Mutating a nanobody against a Bacillota peptidase A2 domain-containing protein

The target was a peptidase A2 domain-containing protein from Bacillota, possibly just one domain of it: MKIRLENGLPIVSLRIEYRDKKIELDNVLIDTGSSNTIIDADLAGDVGIEIDPIKGKAKRMYGVGGESELCYEQPVSRLKIDSKILEEFRLQLGITRETYGFDAILGSDYFISQKSIIDYKTYSIK

The starting nanobody, numbered sequentially along the chain, was: QVQLVESGGGLVQAGGSLRLSCAASGSISRLAIRGWYRQAPGKQRELVAAIVITSPPKYADSVKGRFTLSRDNAKNTVYLQMNSLKPEDTAVYYCNVQTLEDYWGQGTQVTVSS

Predicted complex (target, then binder):
């Protein structure tokens, strides 16, 4: 992944694949200050990741100004982000585009699980 | 603050139909899970049907193919169309809005006579 700075924030583009569908997300915030990864609920729905009224658990999503919003957390199997296959991933689904203008937020859970290196010298995620 | 007003319950013969409505007042996240639960005398409250913004409705196995959950976002209302009613569908039906807090209606009685 290549990092772009937008208003001082680290932004990436990435592809989400789930089952037989894929979508490109162009405005994804890198946020190691978040323990959780969130994909916008509408965009996730476009690739077939839907909020499950039974398995989904309501959670607070905290934004940059300390404001909180409703999101749902649920297990998602075989989520592919670019080349990385997440066999079982606890994903949050929220209204990040309307609330913050981001298509998704990659949190520490993703980077720890993938043993990623965030390199601000080369502006890349390895 | 969310307030829920249910309507459409009543007495109906087996094989008949009823349509329940649940109008909500106040601001509700568009991610809220909205649905219906029911409770028969001596039994625990059980999920009947639920819907969320990006998904087809989910139904309890006992009502699949007979009940249809729908919504009218302009009126902030969800509907439960209940067809082919059976005596075992007799219960108090509660509408529900689930966010970080649960909001419940007061309940509407549905009685299905044989």
């Amino acid at each position: 992944m290549k990092i772009r700075l937008e208003n001082g924030l680290p932004i990436v583009s990435l592809r989400i694949e789930y089952r037989d569908k894929k979508i490109e997300l162009d405005n994804v915030l890198i946020d190691t200050g978040s323990s959780n990864t969130i994909i916008d609920a509408d965009l996730a729905g476009d690739v077939g990741i839907e909020i499950d009224p039974i398995k989904g658990k309501a959670k607070r999503m905290y934004g940059v100004g300390g404001e909180s919003e409703l999101c749902y957390e649920q297990p998602v199997s075989r989520l592919k982000i670019d080349s990385k296959i997440l066999e079982e991933f606890r994903l949050q689904l929220g209204i990040t585009r309307e609330t913050y203008g981001f298509d998704a937020i990659l949190g520490s859970d993703y980077f720890i699980s993938q043993k990623s290196i965030i390199d601000y010298k080369t502006y890349s995620i390895k | 603050q969310v307030q829920l007003v249910e309507s459409g319950g009543g007495l109906v013969q087996a094989g008949g139909s009823l349509r329940l409505s649940c109008a909500a007042s106040g601001s509700i996240s568009r991610l809220a899970i909205r649905g219906w639960y029911r409770q028969a005398p001596g039994k625990q409250r059980e999920l009947v049907a639920a819907i969320v913004i990006t998904s087809p409705p989910k139904y309890a196995d006992s009502v699949k193919g007979r009940f249809t959950l729908s919504r009218d976002n302009a009126k902030n209302t969800v509907y439960l169309q209940m067809n082919s009613l059976k005596p075992e569908d007799t219960a108090v039906y509660y509408c529900n809005v689930q966010t970080l807090e649960d909001y419940w209606g007061q309940g509407t009685q549905v009685t299905v006579s044989s």

Nothing was measured in a lab; every structure and outcome came from computational prediction.

Consider the first candidate, R30F with A32F and P56S, which was predicted to bind far worse. In the baseline, binder Arg30 in CDR1 formed salt bridges with target Asp42 and Glu98. Phenylalanine cannot pair with those acids, which may have mattered, but the model could not place this candidate reliably, and no single mutation could be blamed.

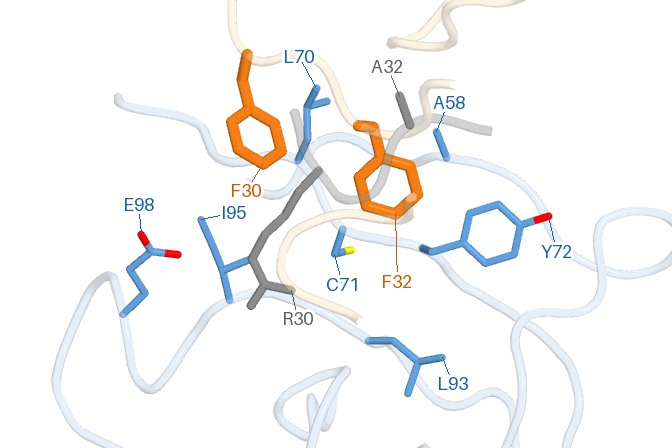
R30F and A32F near target Leu70, Tyr72 and Glu98, with old side chains gray, new ones orange and target residues blue. These views use one predicted model apiece and draw its polar contacts as dashes; the text counts only contacts that most of the models share.

If I33G, S55H and K58L went in instead, binding was expected to weaken sharply. Binder Ile33 had rested against target Pro53 and Tyr72, and binder Lys58 against the same proline. Glycine offers those rings no side chain to cover them, a plausible cost, though there was no trustworthy complex to inspect.

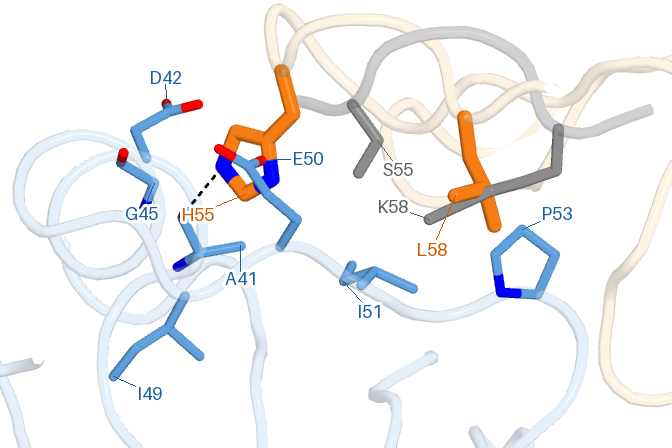
S55H and K58L beside target Glu50, Ile51 and Pro53.

When S55T was modeled alone, the complex was essentially unaffected. Serine and threonine, both small and polar, lay against target Glu50 from this CDR2 position. The extra methyl group apparently added little, and the starting design remained the baseline.

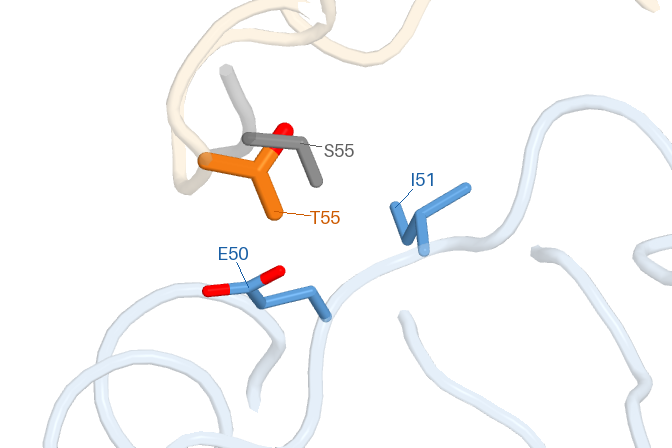
S55T next to target Glu50 and Ile51.

Next came R30N, I33L and P56N, which worsened predicted binding. Binder Leu33 still covered target Pro53 and Tyr72 and added a backbone hydrogen bond to the latter. However, the shorter, neutral Asn30 gave up the salt bridges to target Asp42 and Glu98, and CDR3 lost some packing against target Ala58 and Leu70. Either loss could have contributed.

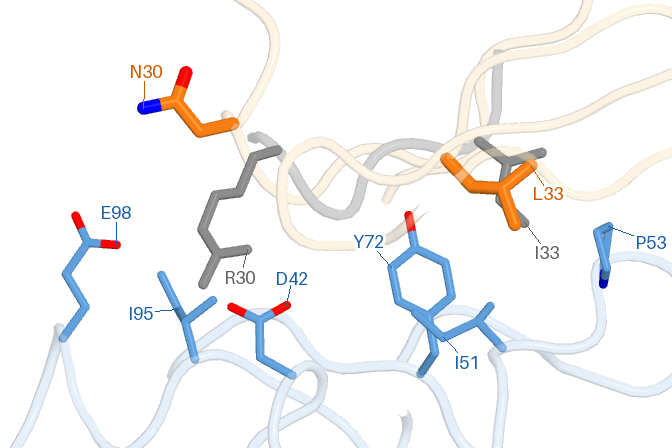
I33L and R30N with target Asp42, Pro53, Tyr72 and Glu98.

If Q98R was introduced into CDR3, binding was predicted to improve. Binder Gln98 had made a backbone hydrogen bond with target Tyr72, whereas Arg98 bonded to the backbone of target Pro53. Binder Ile53 also settled against target Ala41. Arginine's long reach and hydrogen bond donors probably suited the carbonyls of that target loop. This became the baseline.

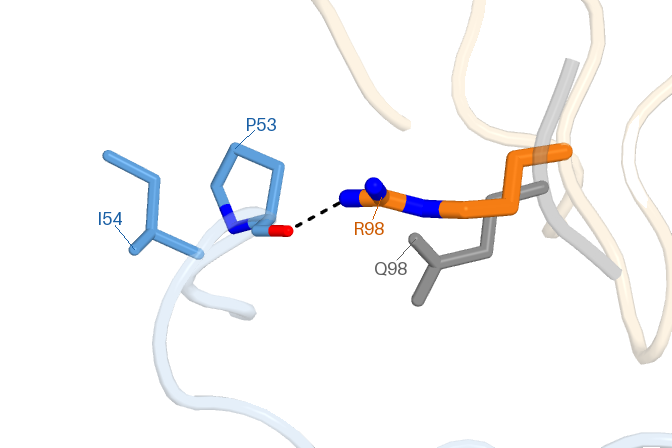
Q98R beside target Pro53 and Ile54.

When S29F, T54R and S55G were modeled together, the complex was stabilized. Binder Thr54 had simply leaned on target Asp42. Arg54 bonded to that residue's backbone, formed salt bridges with target Asp42 and Asp46, and lay across Gly45, a sensible match for an acidic helix. Binder Phe29 covered target Leu70, Tyr72 and Ile95, while Gly55 made no lasting contact. The credit could not be divided, and all three were carried forward.

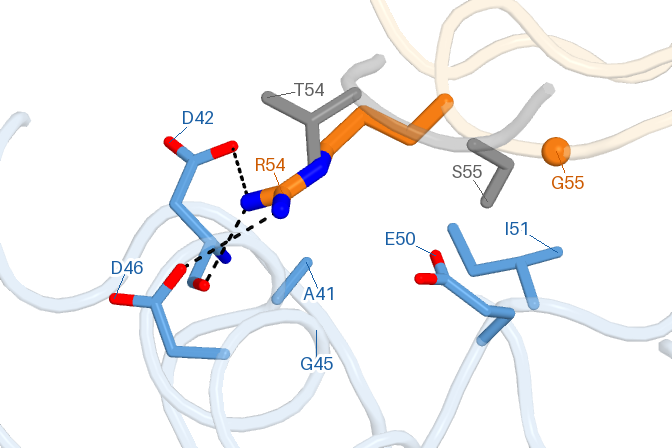
T54R and S55G near target Asp42, Gly45, Asp46 and Glu50.

Consider A32V, I33N and T99V, which made predicted binding much worse. Binder Ala32 and Thr99 had only grazed the target, but Ile33 sat among target Ile51, Pro53, Gly56 and Tyr72. A polar amide would probably fit that largely nonpolar patch badly, although the candidate's placement was too uncertain to check.

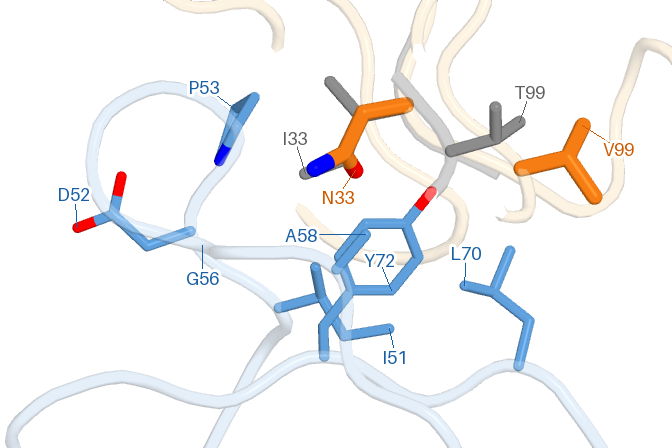
I33N and T99V laid onto the baseline's pose, near target Ile51, Pro53, Leu70 and Tyr72.

With F29Y, R98V and L100I introduced, binding was expected to stay about the same. Binder Tyr29 added a hydrogen bond to the backbone of target Leu70, and Ile100 kept leucine's contacts. Binder Val98 lost arginine's bonds to the target loop but packed against target Tyr72. Gains and losses may have canceled, and the baseline stayed.

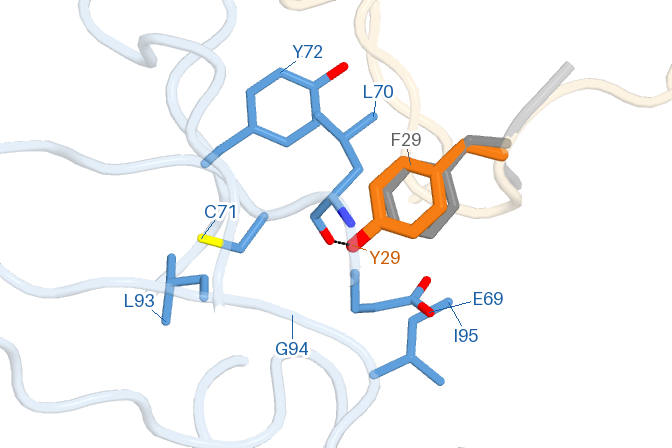
F29Y with target Leu70, Tyr72 and Ile95.

When E101D was modeled, the complex was about as stable as before. Neither acid held a steady contact with the target from this CDR3 position, so shortening the side chain presumably mattered little. It was not kept.

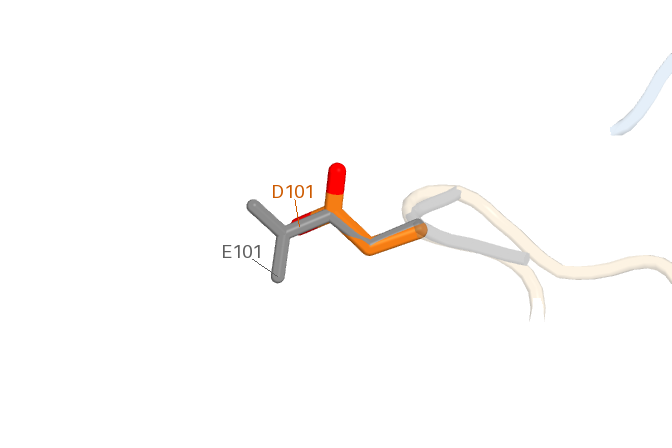
E101D, with no target residue close enough to draw.

Take F29L, R54Y and L100Q, which greatly worsened predicted binding. Binder Tyr54 contacted target Ile95 and Glu98 in place of the salt bridges to Asp42 and Asp46, and binder Arg30 lost its own bridge to Asp42. Binder Leu29 retained only target Leu70, while Gln100 hydrogen bonded to target Arg60 but left Lys59 and Leu70. Reduced charge pairing and thinner packing were both plausible causes.

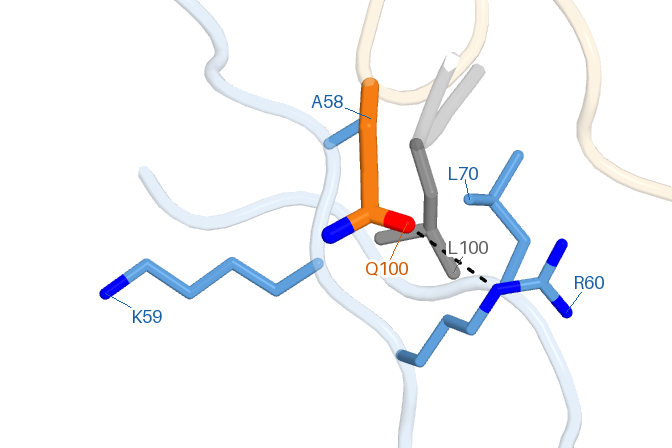
L100Q beside target Ala58, Lys59, Arg60 and Leu70.

If L31F, R98K and T99V were introduced, binding was predicted to fall steeply. Binder Phe31 reached additional target residues, including Ala41 and Cys71, and Val99 met target Leu70. Binder Lys98, though, kept none of arginine's hydrogen bonds. Positive charge alone seemed insufficient there, but the bulkier ring at 31 might also have hurt.

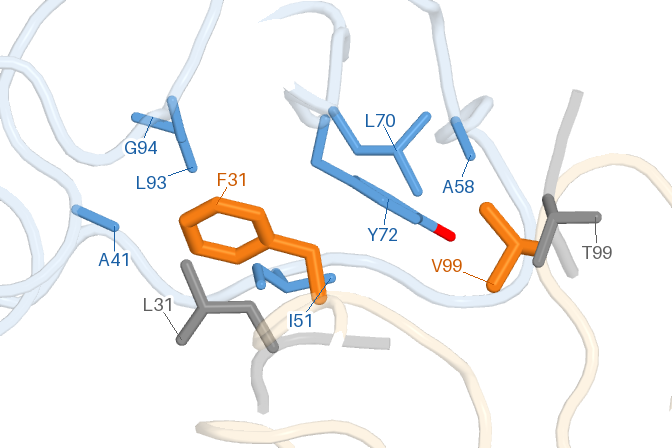
L31F and T99V among target Ala41, Ile51, Leu70 and Tyr72.

When A50F, K58L and L100Y were modeled, the complex was strongly destabilized. Binder Phe50 still touched target Pro53, but Leu58 lost lysine's contacts with target Pro53 and Ile54. Binder Tyr100 held target Arg60 and Leu70 while losing Ala58 and Lys59. The larger rings apparently did not make up for poorer coverage of this loop and strand.

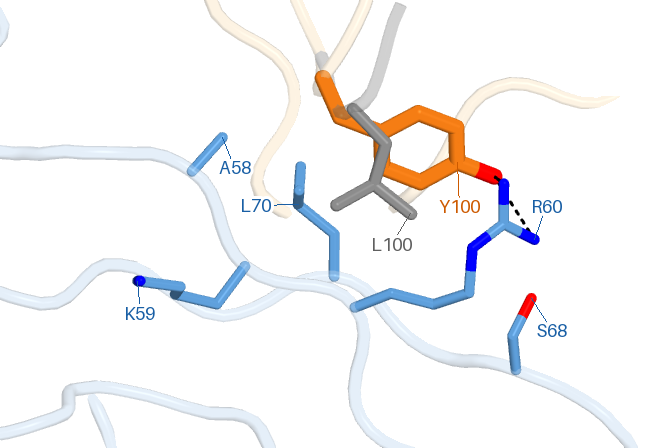
L100Y near target Ala58, Lys59, Arg60 and Leu70.

Now consider F29S, V52A and I53L, which improved predicted binding. Restoring binder Ser29 gave up the aromatic packing, but binder Leu31 took up contact with target Leu70 and Tyr72. Binder Ala52 touched target Pro53 as well as Ile51, and Leu53 only brushed the target. The smaller residue at 52 may have let CDR2 sit more snugly, though no candidate isolated it. All three entered the baseline.

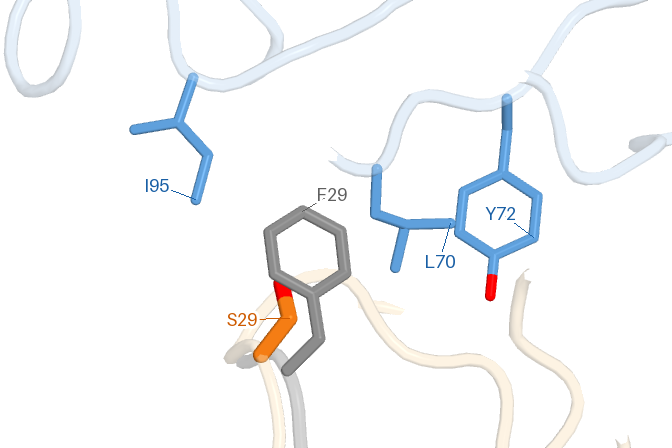
F29S with target Leu70, Tyr72 and Ile95.

With R30M, A32L and A52Y in the binder, binding was expected to be far weaker. No dependable pose emerged, so only the old contacts offered clues. Methionine could not replace binder Arg30's salt bridges, and tyrosine may have been too large where binder Ala52 met target Ile51 and Pro53.

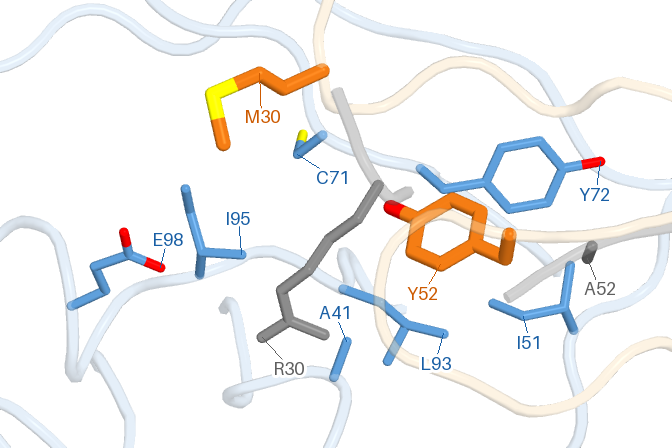
A52Y and R30M near target Ile51, Ile95 and Glu98.

When L31I was modeled, the complex was largely unaffected. Binder Ile31 kept target Leu70 and Tyr72 and traded Gly94 and Ile95 for Ile51. This hydrophobic patch seemed to accept either shape, and the baseline kept leucine.

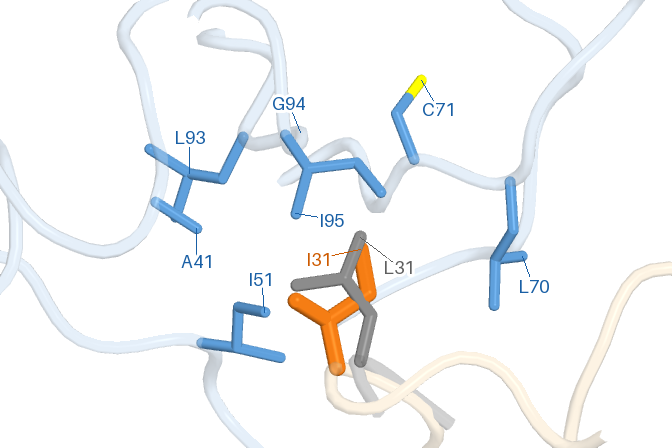
L31I among target Ile51, Leu70, Gly94 and Ile95.

Then came R30D, R98K and L100R, which worsened predicted binding greatly. The model found no convincing placement. Judging from the baseline, binder Asp30 would have faced the acidic target Asp42 and Glu98, and binder Arg100 the basic target Lys59 and Arg60. Repulsion at both sites was plausible, as was the loss of binder Arg98's hydrogen bonds.

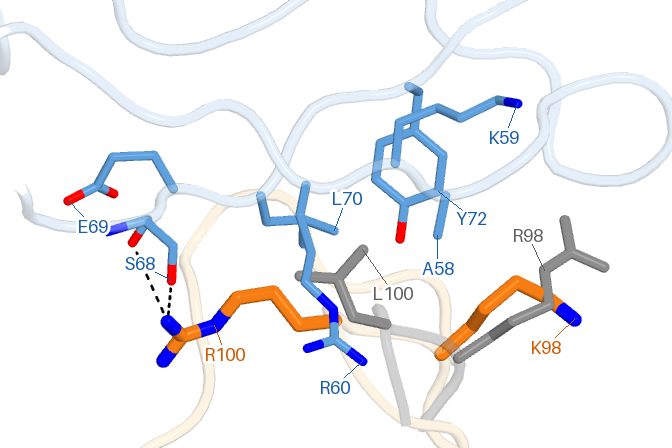
L100R and R98K beside target Lys59, Arg60, Leu70 and Tyr72.

If R30K, A32S and I51M were introduced, binding was predicted to weaken. Binder Lys30 preserved the salt bridges but lost arginine's packing against target Ile95, while binder Ser32 and Met51 stayed peripheral. Binder Ala52 left target Pro53, yet Arg54 gained salt bridges, so the contacts did not clearly explain the result.

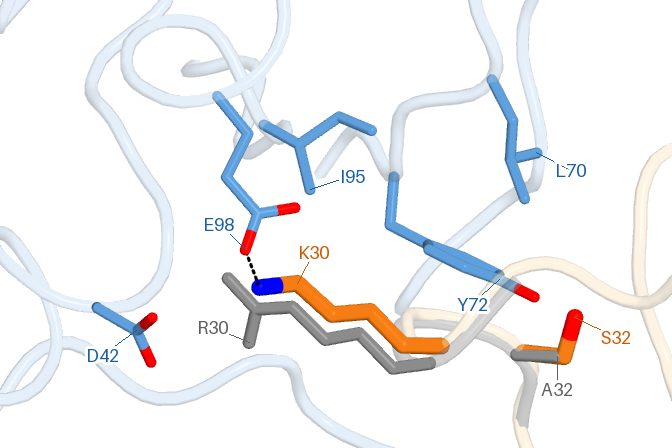
R30K and A32S with target Asp42, Tyr72, Ile95 and Glu98.

When G55Y was modeled alone, the complex was markedly destabilized. Binder Gly55 had hardly met the target, whereas Tyr55 bonded to the backbone of target Ala41 and lay against Gly45, Glu50 and Ile51. Meanwhile, binder Ile33 and Arg54 lost hydrogen bonds to target Tyr72 and Gly45, respectively, and binder Ala52 left target Pro53. The ring probably won its contacts by disturbing the surrounding fit.

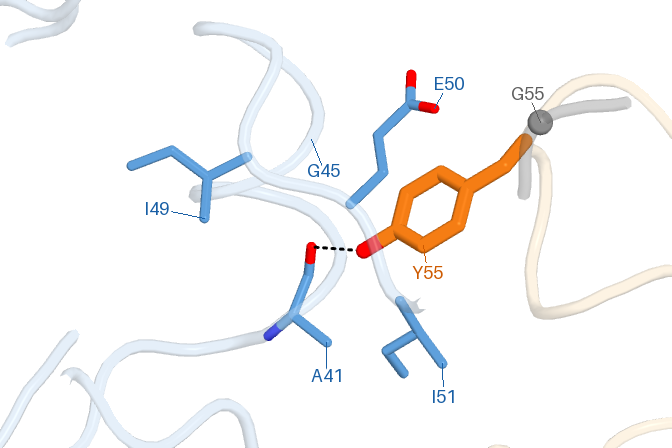
G55Y near target Ala41, Gly45, Glu50 and Ile51.

Consider A52V, R54K and K58Y, which reduced predicted binding. Binder Tyr58 kept the contacts with target Pro53 and Ile54, but Val52 lost the proline. Binder Lys54 made no steady contact where arginine had engaged target Asp42, Gly45, Asp46 and Glu50, suggesting that the guanidinium group supplied more than charge. The baseline stayed.

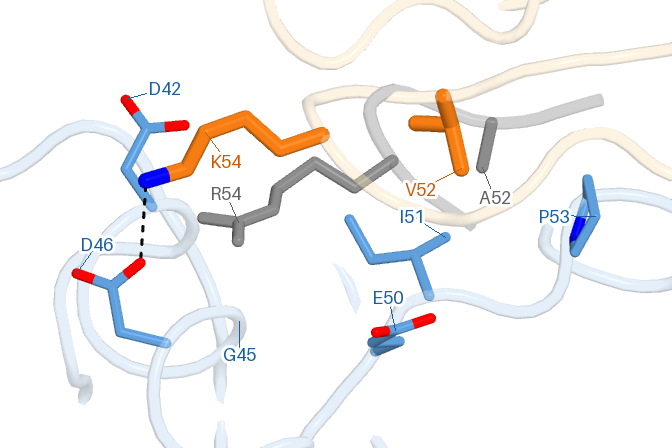
R54K and A52V with target Asp42, Asp46, Ile51 and Pro53.

The best design was the baseline reached with F29S, V52A and I53L. It differed from the start by V52A, I53L, T54R, S55G and Q98R, and was predicted to bind far better, with a confidently modeled interface: QVQLVESGGGLVQAGGSLRLSCAASGSISRLAIRGWYRQAPGKQRELVAAIALRGPPKYADSVKGRFTLSRDNAKNTVYLQMNSLKPEDTAVYYCNVRTLEDYWGQGTQVTVSS

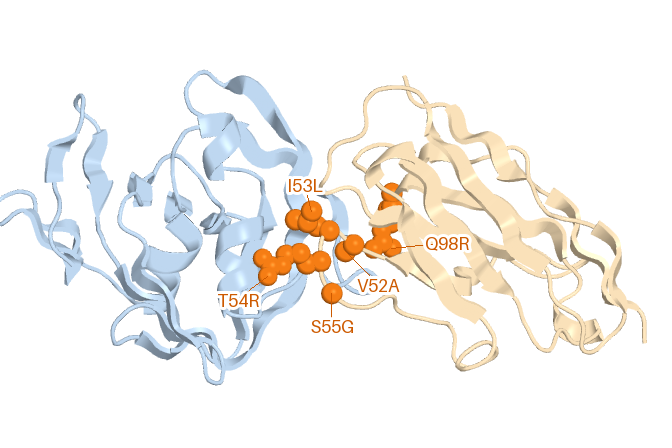
The whole final complex, with the target pale blue, the binder pale orange and side chains that differ from the start as orange spheres.

Overall, the predictions favored arginines around a nonpolar center. Binder Arg30 paired with target Asp42 and Glu98, binder Arg54 engaged the acidic helix around target Asp46, and binder Arg98 bonded to the backbone of target Pro53 and Gly56. Only Q98R showed its benefit in isolation, and even there valine was tolerated alongside other mutations. Every candidate with lysine at one of these positions fared worse, though each carried other changes too.

For the center, the predictions favored medium aliphatic side chains: leucine or isoleucine at binder 31 against target Leu70 and Tyr72, isoleucine at binder 33 against target Ile51, Pro53 and Tyr72, and leucine or isoleucine at binder 100 along target Ala58 to Arg60. CDR2 did best with small residues at 50, 52 and 55, and with binder Lys58 lying against target Pro53 and Ile54. The predictions argued against removing the arginines at 30 and 54, putting glycine or a polar residue at 33, facing the target's charges with like charges, and placing a bulky ring at 55, even when it added contacts.